# Editing a nanobody against an anti-sigma-factor antagonist

The target is an anti-sigma-factor antagonist from Geodermatophilus: MSLPPSSPVGELPRPPLLAEVDVVGGRLRLIGRLDSRTARILHSAVSGLLLTEQRRWVLDVAALTVTDHTGLRAIGAAYRRLLRHDRRMTLSGTSPDLQRVLTRLRLGPHLLDDDHAEPVPA

The starting nanobody, numbered sequentially along its chain, is: EVQLVESGGGLVQPGRSLTLSCAASGSPFSLYYDGWYRQAPGKQRELVAAINEQVYMYADSVKGRFTISRDNAKNSIYLQMNSLRPEDTALYYCARTHIKDLGRTYWGQGTQVTVSS

Predicted complex (target, then binder):
């Protein structure tokens, strides 16, 4: 005997990706899940940062879960886009798992070093 | 092809509210940051508020007082301005910037907001 799926409230909604921008502090805080379904929100947020005169950005990812390789690629794309427009980007609040992945992709020196980051050559 | 038509500017007393509207023709909202910029005499044009999807941006000087919104069915962007101050006096521009090509920015003609006793 199987129960019919009853569904208007049976599944929890997936958390959205929320982007909070502090222009003066140079901080973009990402809250939620970064994956193929939400990567466009990060791209939109980066476009928004470029509307301002701030040149140094920290992406605060302490409340962010990156759940697939599209999400990881979106972080790399954000870095490259900001760099192309003469801005700097580093990450804060990275989990150990994310740090290991960024290190394997050779992005760690560029994204995790907040003291003296050199731009990646184009 | 992209046209931006502002309305709602005027003269108001300090502490009052005003709603600016911008009619944007012909383009999907998801492709653009839509926003409001302002320029007071003798100052550089500054971003006031911008919106795309789940991303909202406000100048620090207007946070908590101004709210940007979109109405997709009417192809319109709004700026609700509450608790207006004399320093909010400026020419306000609606602008639309393509999220993938920042060189593609479209500007309205501007609408004057004057906050004075």
């Amino acid at each position: 005997m199987s129960l019919p799926p009853s569904s208007p409230v049976g599944e929890l909604p997936r958390p959205p990706l929320l982007a909070e921008v502090d222009v003066v502090g140079g901080r973009l805080r990402l809250i939620g899940r970064l994956d193929s379904r939400t990567a466009r929100i990060l791209h939109s947020a980066v476009s928004g940062l470029l509307l301002t005169e701030q040149r140094r950005w920290v992406l605060d990812v302490a409340a962010l879960t990156v759940t697939d390789h599209t999400g990881l690629r979106a972080i790399g794309a954000a870095y490259r886009r900001l760099l192309r427009h003469d801005r700097r980007m580093t990450l804060s609040g990275t989990s150990p798992d994310l740090q290991r992945v960024l290190t394997r992709l050779r992005l760690g020196p560029h994204l995790l070093d907040d003291d003296h980051a050199e731009p990646v050559p184009a | 092809e992209v046209q931006l038509v502002e309305s709602g500017g005027g003269l108001v007393q300090p502490g009052r509210s005003l709603t600016l509207s911008c009619a944007a023709s012909g383009s999907p909202f998801s492709l653009y940051y839509d926003g409001w910029y302002r320029q007071a005499p003798g100052k550089q044009r500054e971003l006031v508020a911008a919106i795309n999807e789940q991303v909202y941006m406000y100048a620090d000087s207007v946070k908590g007082r101004f709210t940007i919104s979109r109405d997709n069915a009417k192809n319109s962007i709004y700026l609700q301005m509450n608790s207006l101050r004399p320093e909010d006096t400026a020419l306000y521009y609606c602008a639309r910037t393509h999220i993938k090509d920042l060189g593609r920015t479209y500007w309205g003609q501007g609408t004057q907001v004057t906050v004075s006793s």

All structures and changes in binding here are computational predictions, not measurements.

## Trial 1: V55I

Binder V55, in CDR2, rests against target A19, S44 and A45. What does a slightly larger branched side chain do here?

The edit is predicted to be beneficial, and this design becomes the parent, the base for further edits. I55 packs against target A19 and A45. It gains no new partner, so its extra carbon may simply fill the space beside these small alanines better.

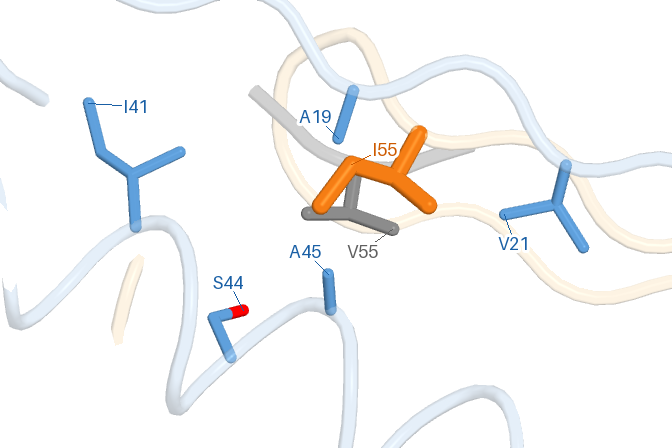
V55I, with the old side chain in gray, the new one in orange, and target A19, V21, I41, S44 and A45 in blue. Each close-up shows one of several predicted models, with close polar atoms joined by dashes; the discussion ignores those that don't recur across predictions.

## Trial 2: Y56F

Binder Y56, in CDR2, only grazes target V21. Does removing its hydroxyl matter?

The change is predicted to be neutral, so the parent stays. F56 grazes V21 in the same way, suggesting that the hydroxyl adds little to the interface.

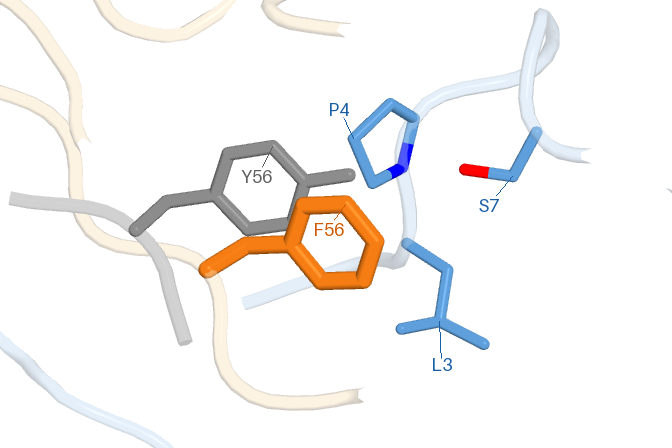
Y56F, with target L3, P4 and S7.

## Trial 3: T105I

Binder T105, in CDR3, has no lasting contact with the target. How does isoleucine fare there?

It underperforms in silico and is dropped. I105 makes no steady contact either, while binder I55 loses its packing against target A19. The effect may be indirect, perhaps through the shape of CDR3.

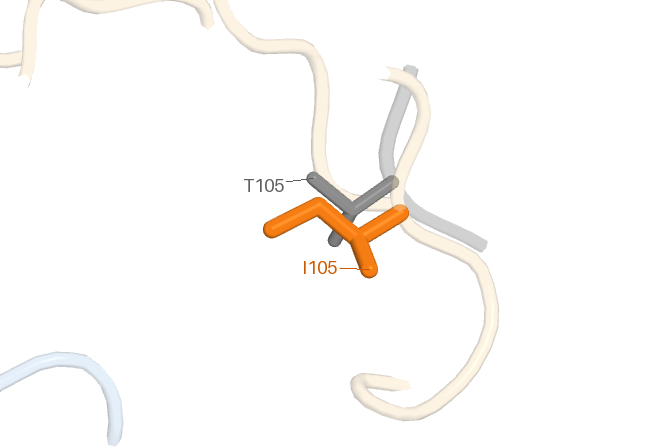
T105I, with no target residue near enough to draw.

## Trial 4: Y33L+M57G

Binder Y33, in CDR1, hydrogen-bonds to the backbone of target S44 and lies along helix residues S44, S47, G48 and L51. Binder M57, in CDR2, touches target V21, G48 and L49. What happens when both shrink?

The pair is expected to hurt badly and is discarded. No reliable binding pose emerges. Leucine lacks tyrosine's ring and hydroxyl, and glycine has no side chain to pack, so either edit could be responsible.

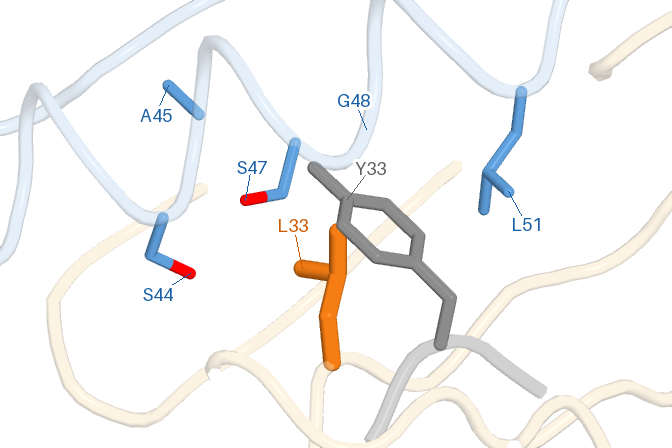
Y33L, with target S44, S47, G48 and L51.

## Trial 5: Y33I+I99L

Binder Y33 covers the target helix. In CDR3, I99 touches target S44 and hydrogen-bonds through its backbone to target S47 and R81. How do isoleucine at 33 and leucine at 99 compare?

This variant underperforms the parent by a wide margin in silico and is not kept. Its placement on the target is uncertain. Isoleucine probably cannot reproduce the flat ring's fit, though I99L may share the blame.

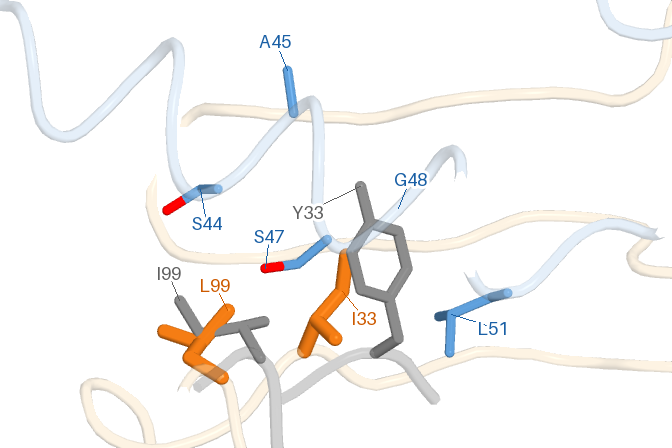
Y33I+I99L, with target S44, S47, G48 and L51.

## Trial 6: Y33F+K100P

Binder Y33 offers its hydroxyl to the backbone of target S44, and K100 in CDR3 brushes target H43. What follows from phenylalanine and proline at these positions?

Together they are predicted to be strongly deleterious, and the parent stands. The modelled pose is too uncertain to give contacts. Phenylalanine cannot make the hydrogen bond, and proline restricts the backbone beside binder I99; either might unsettle the interface.

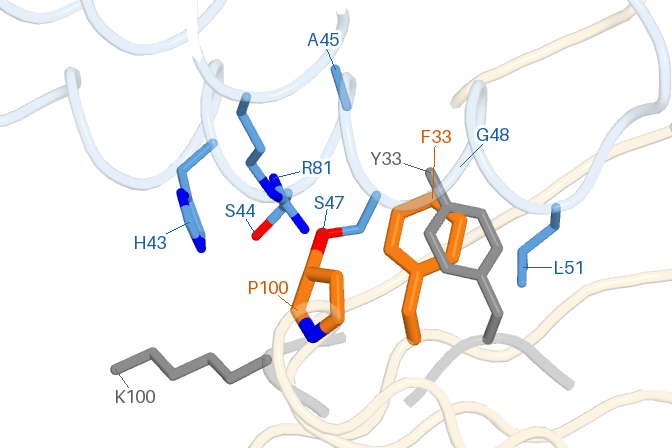
Y33F+K100P, with target H43, S44, S47, G48, L51 and R81.

## Trial 7: M57L+D101N

Binder M57 lies against target V21, G48 and L49, while D101 in CDR3 has no steady partner. What comes of a branched side chain at 57 and an uncharged one at 101?

The design outperforms the parent in silico, and both edits carry forward. L57 touches target V21 and G48, and N101 still has no steady partner. The less flexible leucine may suit this nonpolar patch, or removing a charge may help, but the trial cannot separate the two.

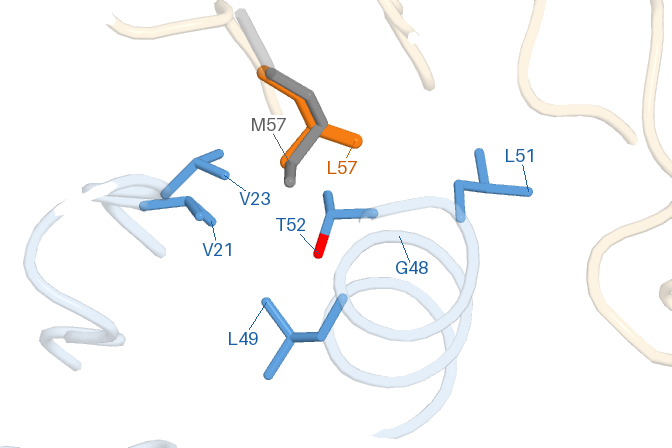
M57L, with target V21, G48 and L49.

## Trial 8: I55V+I99L

In the new parent, binder I55 meets target A19, S44 and A45, and the backbone of binder I99 bonds to target S47 and R81. What do two conservative swaps do?

They are expected to hurt greatly, and neither is kept. V55 loses target A19, L99 retains the backbone bonds, and binder N52 gains a hydrogen bond to target S44. Poorer filling at 55 would agree with trial 1, although leucine may also fit CDR3 less well.

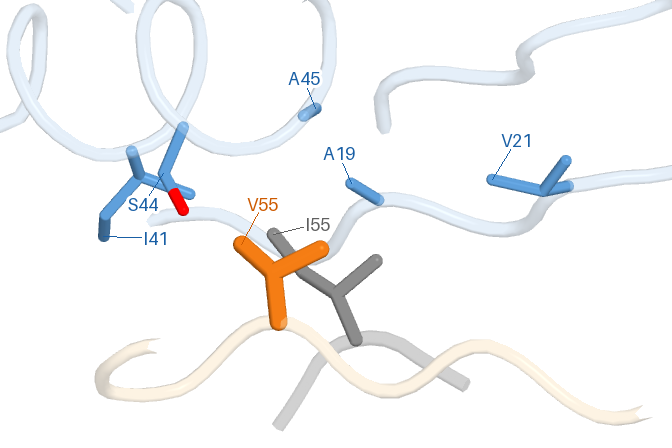
I55V, with target A19, S44 and A45.

## Trial 9: I55V+T97L

Binder I55 sits against target A19, S44 and A45, and T97 in CDR3 against target L51. What if the first gets smaller and the second larger?

The combination is predicted to be highly deleterious and is set aside. No dependable pose is found. Leucine might crowd target L51, adding to the likely cost of valine at 55.

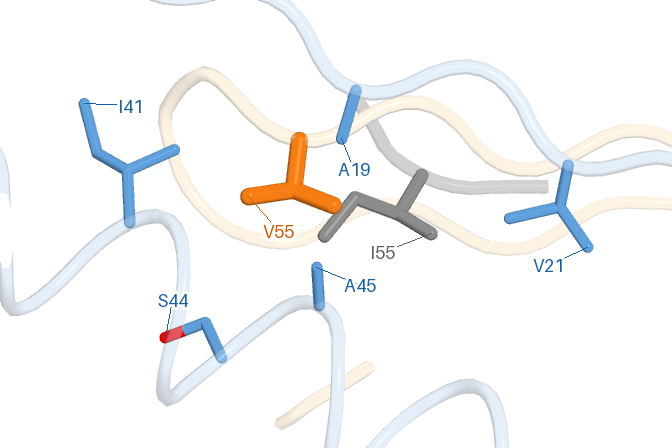
I55V, with target A19, V21, I41, S44 and A45.

## Trial 10: Y56L

Binder Y56 makes only glancing contact with target V21. What is the effect of trading its ring for leucine?

The edit is expected to hurt, so tyrosine stays. L56 has no steady target contact, while binder Q54 picks up target I41. Since phenylalanine is tolerated here, an aromatic ring may help support CDR2 between binder I55 and L57.

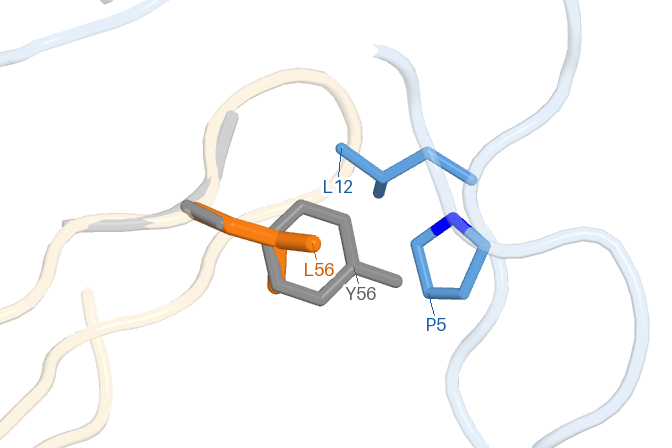
Y56L, with the old binder laid onto the new pose and target P5 and L12 drawn.

## Trial 11: E53D+I99P

Binder E53, in CDR2, forms a salt bridge with target R40, and binder I99 bonds through its backbone to target S47 and R81. How do a shorter acid and a proline fare?

The variant underperforms severely in silico and is dropped. The pose shifts and D53 loses the salt bridge, though P99 keeps the backbone bonds. Binder N52 gains a hydrogen bond to target S44, but binder D60 approaches the like-charged target D22. Aspartate may be too short to reach R40, and proline may contribute to the shift.

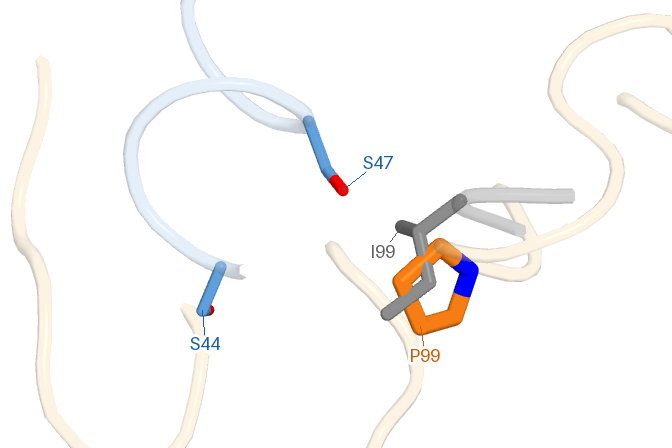
I99P, with target S44 and S47.

## Trial 12: N52D+L102F

Binder N52, in CDR2, lightly touches target S44, and L102 in CDR3 leans on target L50. What happens with a negative charge at 52 and a ring at 102?

The prediction is strongly deleterious, leaving the parent unchanged. The binder cannot be placed with confidence. An unpaired charge beside the helix or excess bulk against L50 could each be the cause.

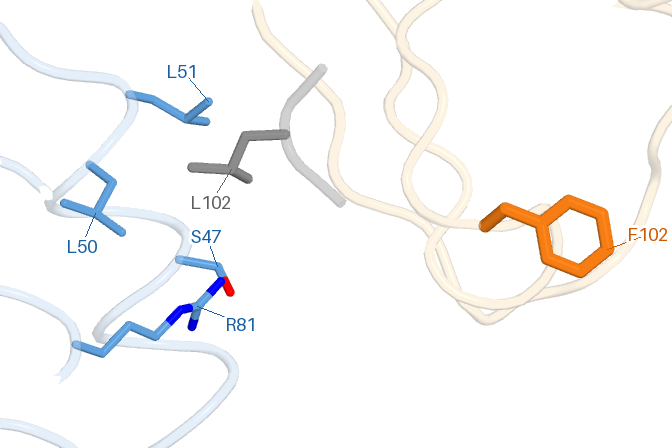
L102F, with the variant laid onto the earlier design's pose beside target S47, L50, L51 and R81.

## Trial 13: Y56F+G103S

Binder Y56 skims target V21, and G103 in CDR3 has no persistent target contact. What results from pairing phenylalanine at 56 with serine at 103?

The pair is expected to help, and this design becomes the parent. F56 still skims V21 and S103 finds no steady partner, so the contacts do not explain the gain. Y56F alone is neutral in an earlier parent, which points to G103S or the combination, perhaps because serine stiffens the loop.

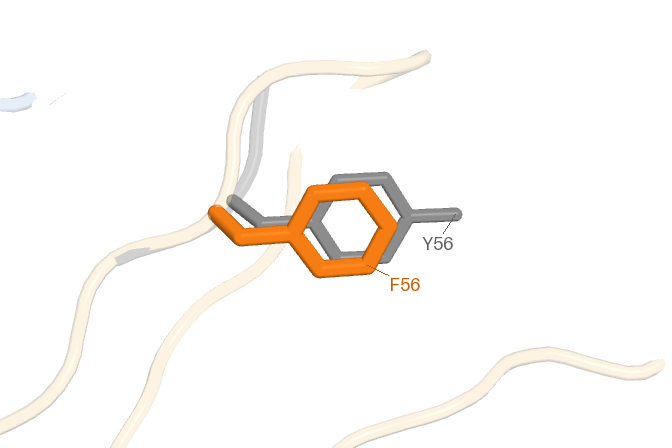
Y56F, with no target residue close enough to show.

## Trial 14: Y58A+I99Y

Binder Y58, in CDR2, just reaches target V23, while binder I99 holds target S47 and R81 through backbone hydrogen bonds. What if 58 loses a ring and 99 gains one?

In silico the design underperforms by far, and it is not carried forward. A58 still just reaches V23. Y99 keeps the bonds and packs against target S44, which binder I55 no longer does. The bulky tyrosine may disturb the fit, or losing Y58 may loosen CDR2.

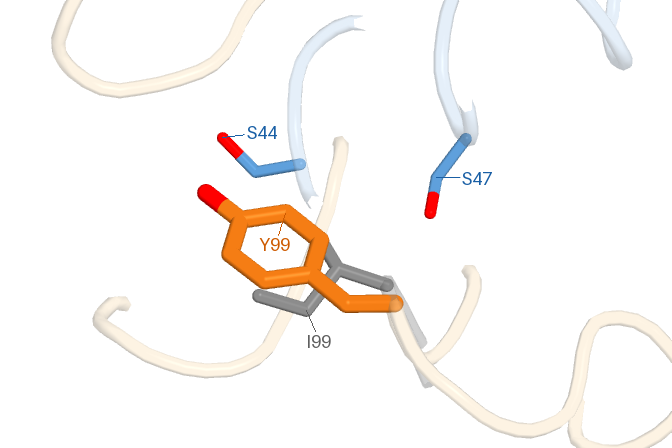
I99Y, with target S44 and S47.

## Trial 15: I55V+I99L

Binder I55 still contacts target A19, S44 and A45, and binder I99 still bonds to target S47 and R81. How does this pair behave in a parent carrying F56 and S103?

Again it is predicted to be strongly deleterious and is rejected. V55 packs only against target A45, and L99 keeps the backbone bonds. Binder N52 bonds to target S44, while binder D60 nears target D22. Thinner packing and repulsion between these acids are plausible costs.

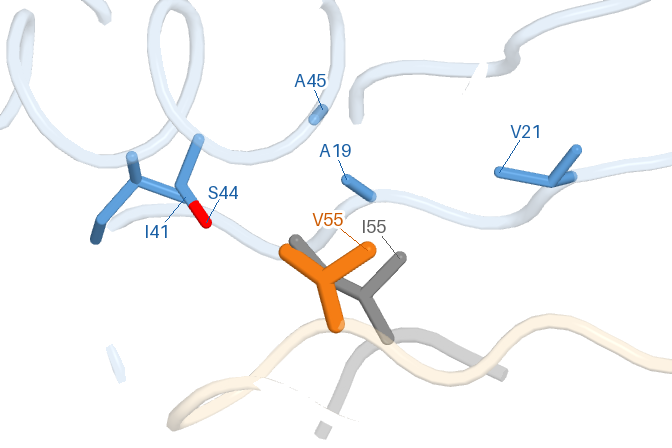
I55V, beside target A19, I41, S44 and A45.

## Trial 16: I55V+L57M

Binder I55 covers target A19, S44 and A45, and binder L57 covers target V21 and G48. What does restoring both starting residues do?

It is expected to hurt a great deal, so the parent remains. The pose shifts, with both residues keeping their partners and V55 adding target I41. Binder N52 bonds to target S44, but the binder's framework L47 leaves target L51 and its D60 moves close to target D22. How these side chains seat the binder seems to matter more than how many residues they touch.

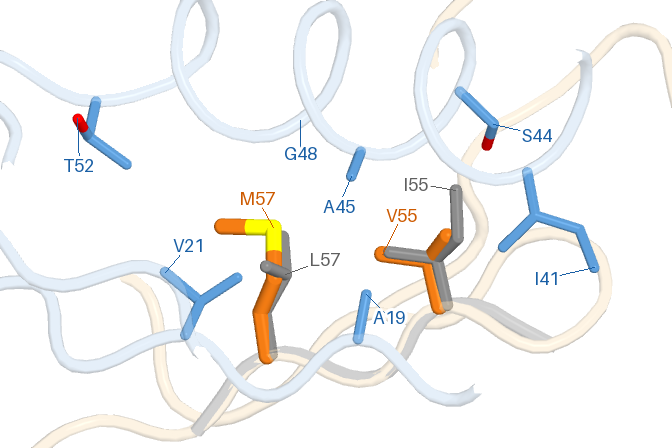
I55V+L57M, with the old binder laid onto the new pose near target A19, V21, I41, S44, A45 and G48.

## Trial 17: Y33F+L57M

Binder Y33 lies along the target helix and bonds to its backbone at S44, and binder L57 meets target V21 and G48. How do phenylalanine and methionine compare?

They underperform heavily in silico and are not adopted. Both keep their packing partners, but F33 lacks the hydrogen bond. Binder K100 gains target H43, and binder I55 loses target A19. The missing hydroxyl is a likely cost, though methionine may contribute too.

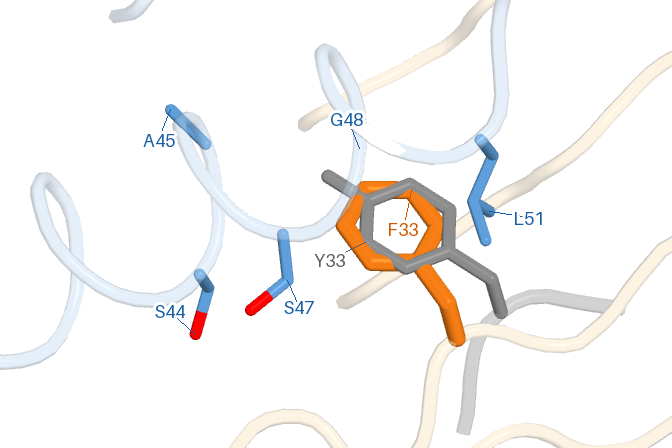
Y33F, with target S44, S47, G48 and L51.

## V55I+Y56F+M57L+D101N+G103S

The best design comes from trial 13. It far outperforms the starting nanobody in silico, and its interface is predicted with confidence.

Its sequence is: EVQLVESGGGLVQPGRSLTLSCAASGSPFSLYYDGWYRQAPGKQRELVAAINEQIFLYADSVKGRFTISRDNAKNSIYLQMNSLRPEDTALYYCARTHIKNLSRTYWGQGTQVTVSS

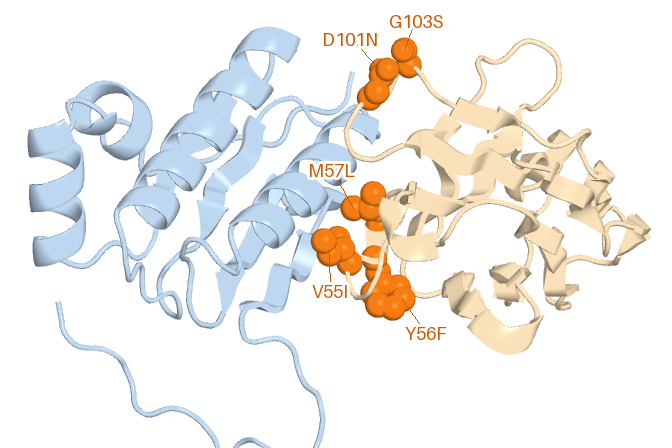
The whole final complex, with the target in pale blue, the binder in pale orange, and side chains that differ from the start as orange spheres.

## What this target wants from a binder

The predictions favor close nonpolar packing on the target helix around S44 to L51 and the neighboring strand at A19 and V21. On the binder, that means isoleucine over valine at 55 and, less certainly, leucine over methionine at 57. They also favor tyrosine at 33, whose ring covers the helix while its hydroxyl bonds to the backbone. Every variant replacing it fares much worse, though each carries a second edit.

In CDR3, the backbone of binder I99 bonds to target S47 and R81, while binder T97 and L102 meet target L51 and L50, respectively. Binder E53 supplies a long acidic side chain for target R40. The framework also takes part: binder L47 packs against target L51, binder D60 bonds to the backbone of target V24, and binder K63 pairs with target D22. An aromatic residue at 56 and threonine at 105 are preferred despite little or no contact, and N101 and S103 each arrive in a favorable pair.

The predictions disfavor designs that replace binder I99, shorten E53, add charge at 52, strip the ring from 58 or add bulk at 97 or 102, although all these warnings come from paired edits. Poses that bring binder D60 close to target D22 also accompany poor outcomes, even when a new hydrogen bond forms elsewhere.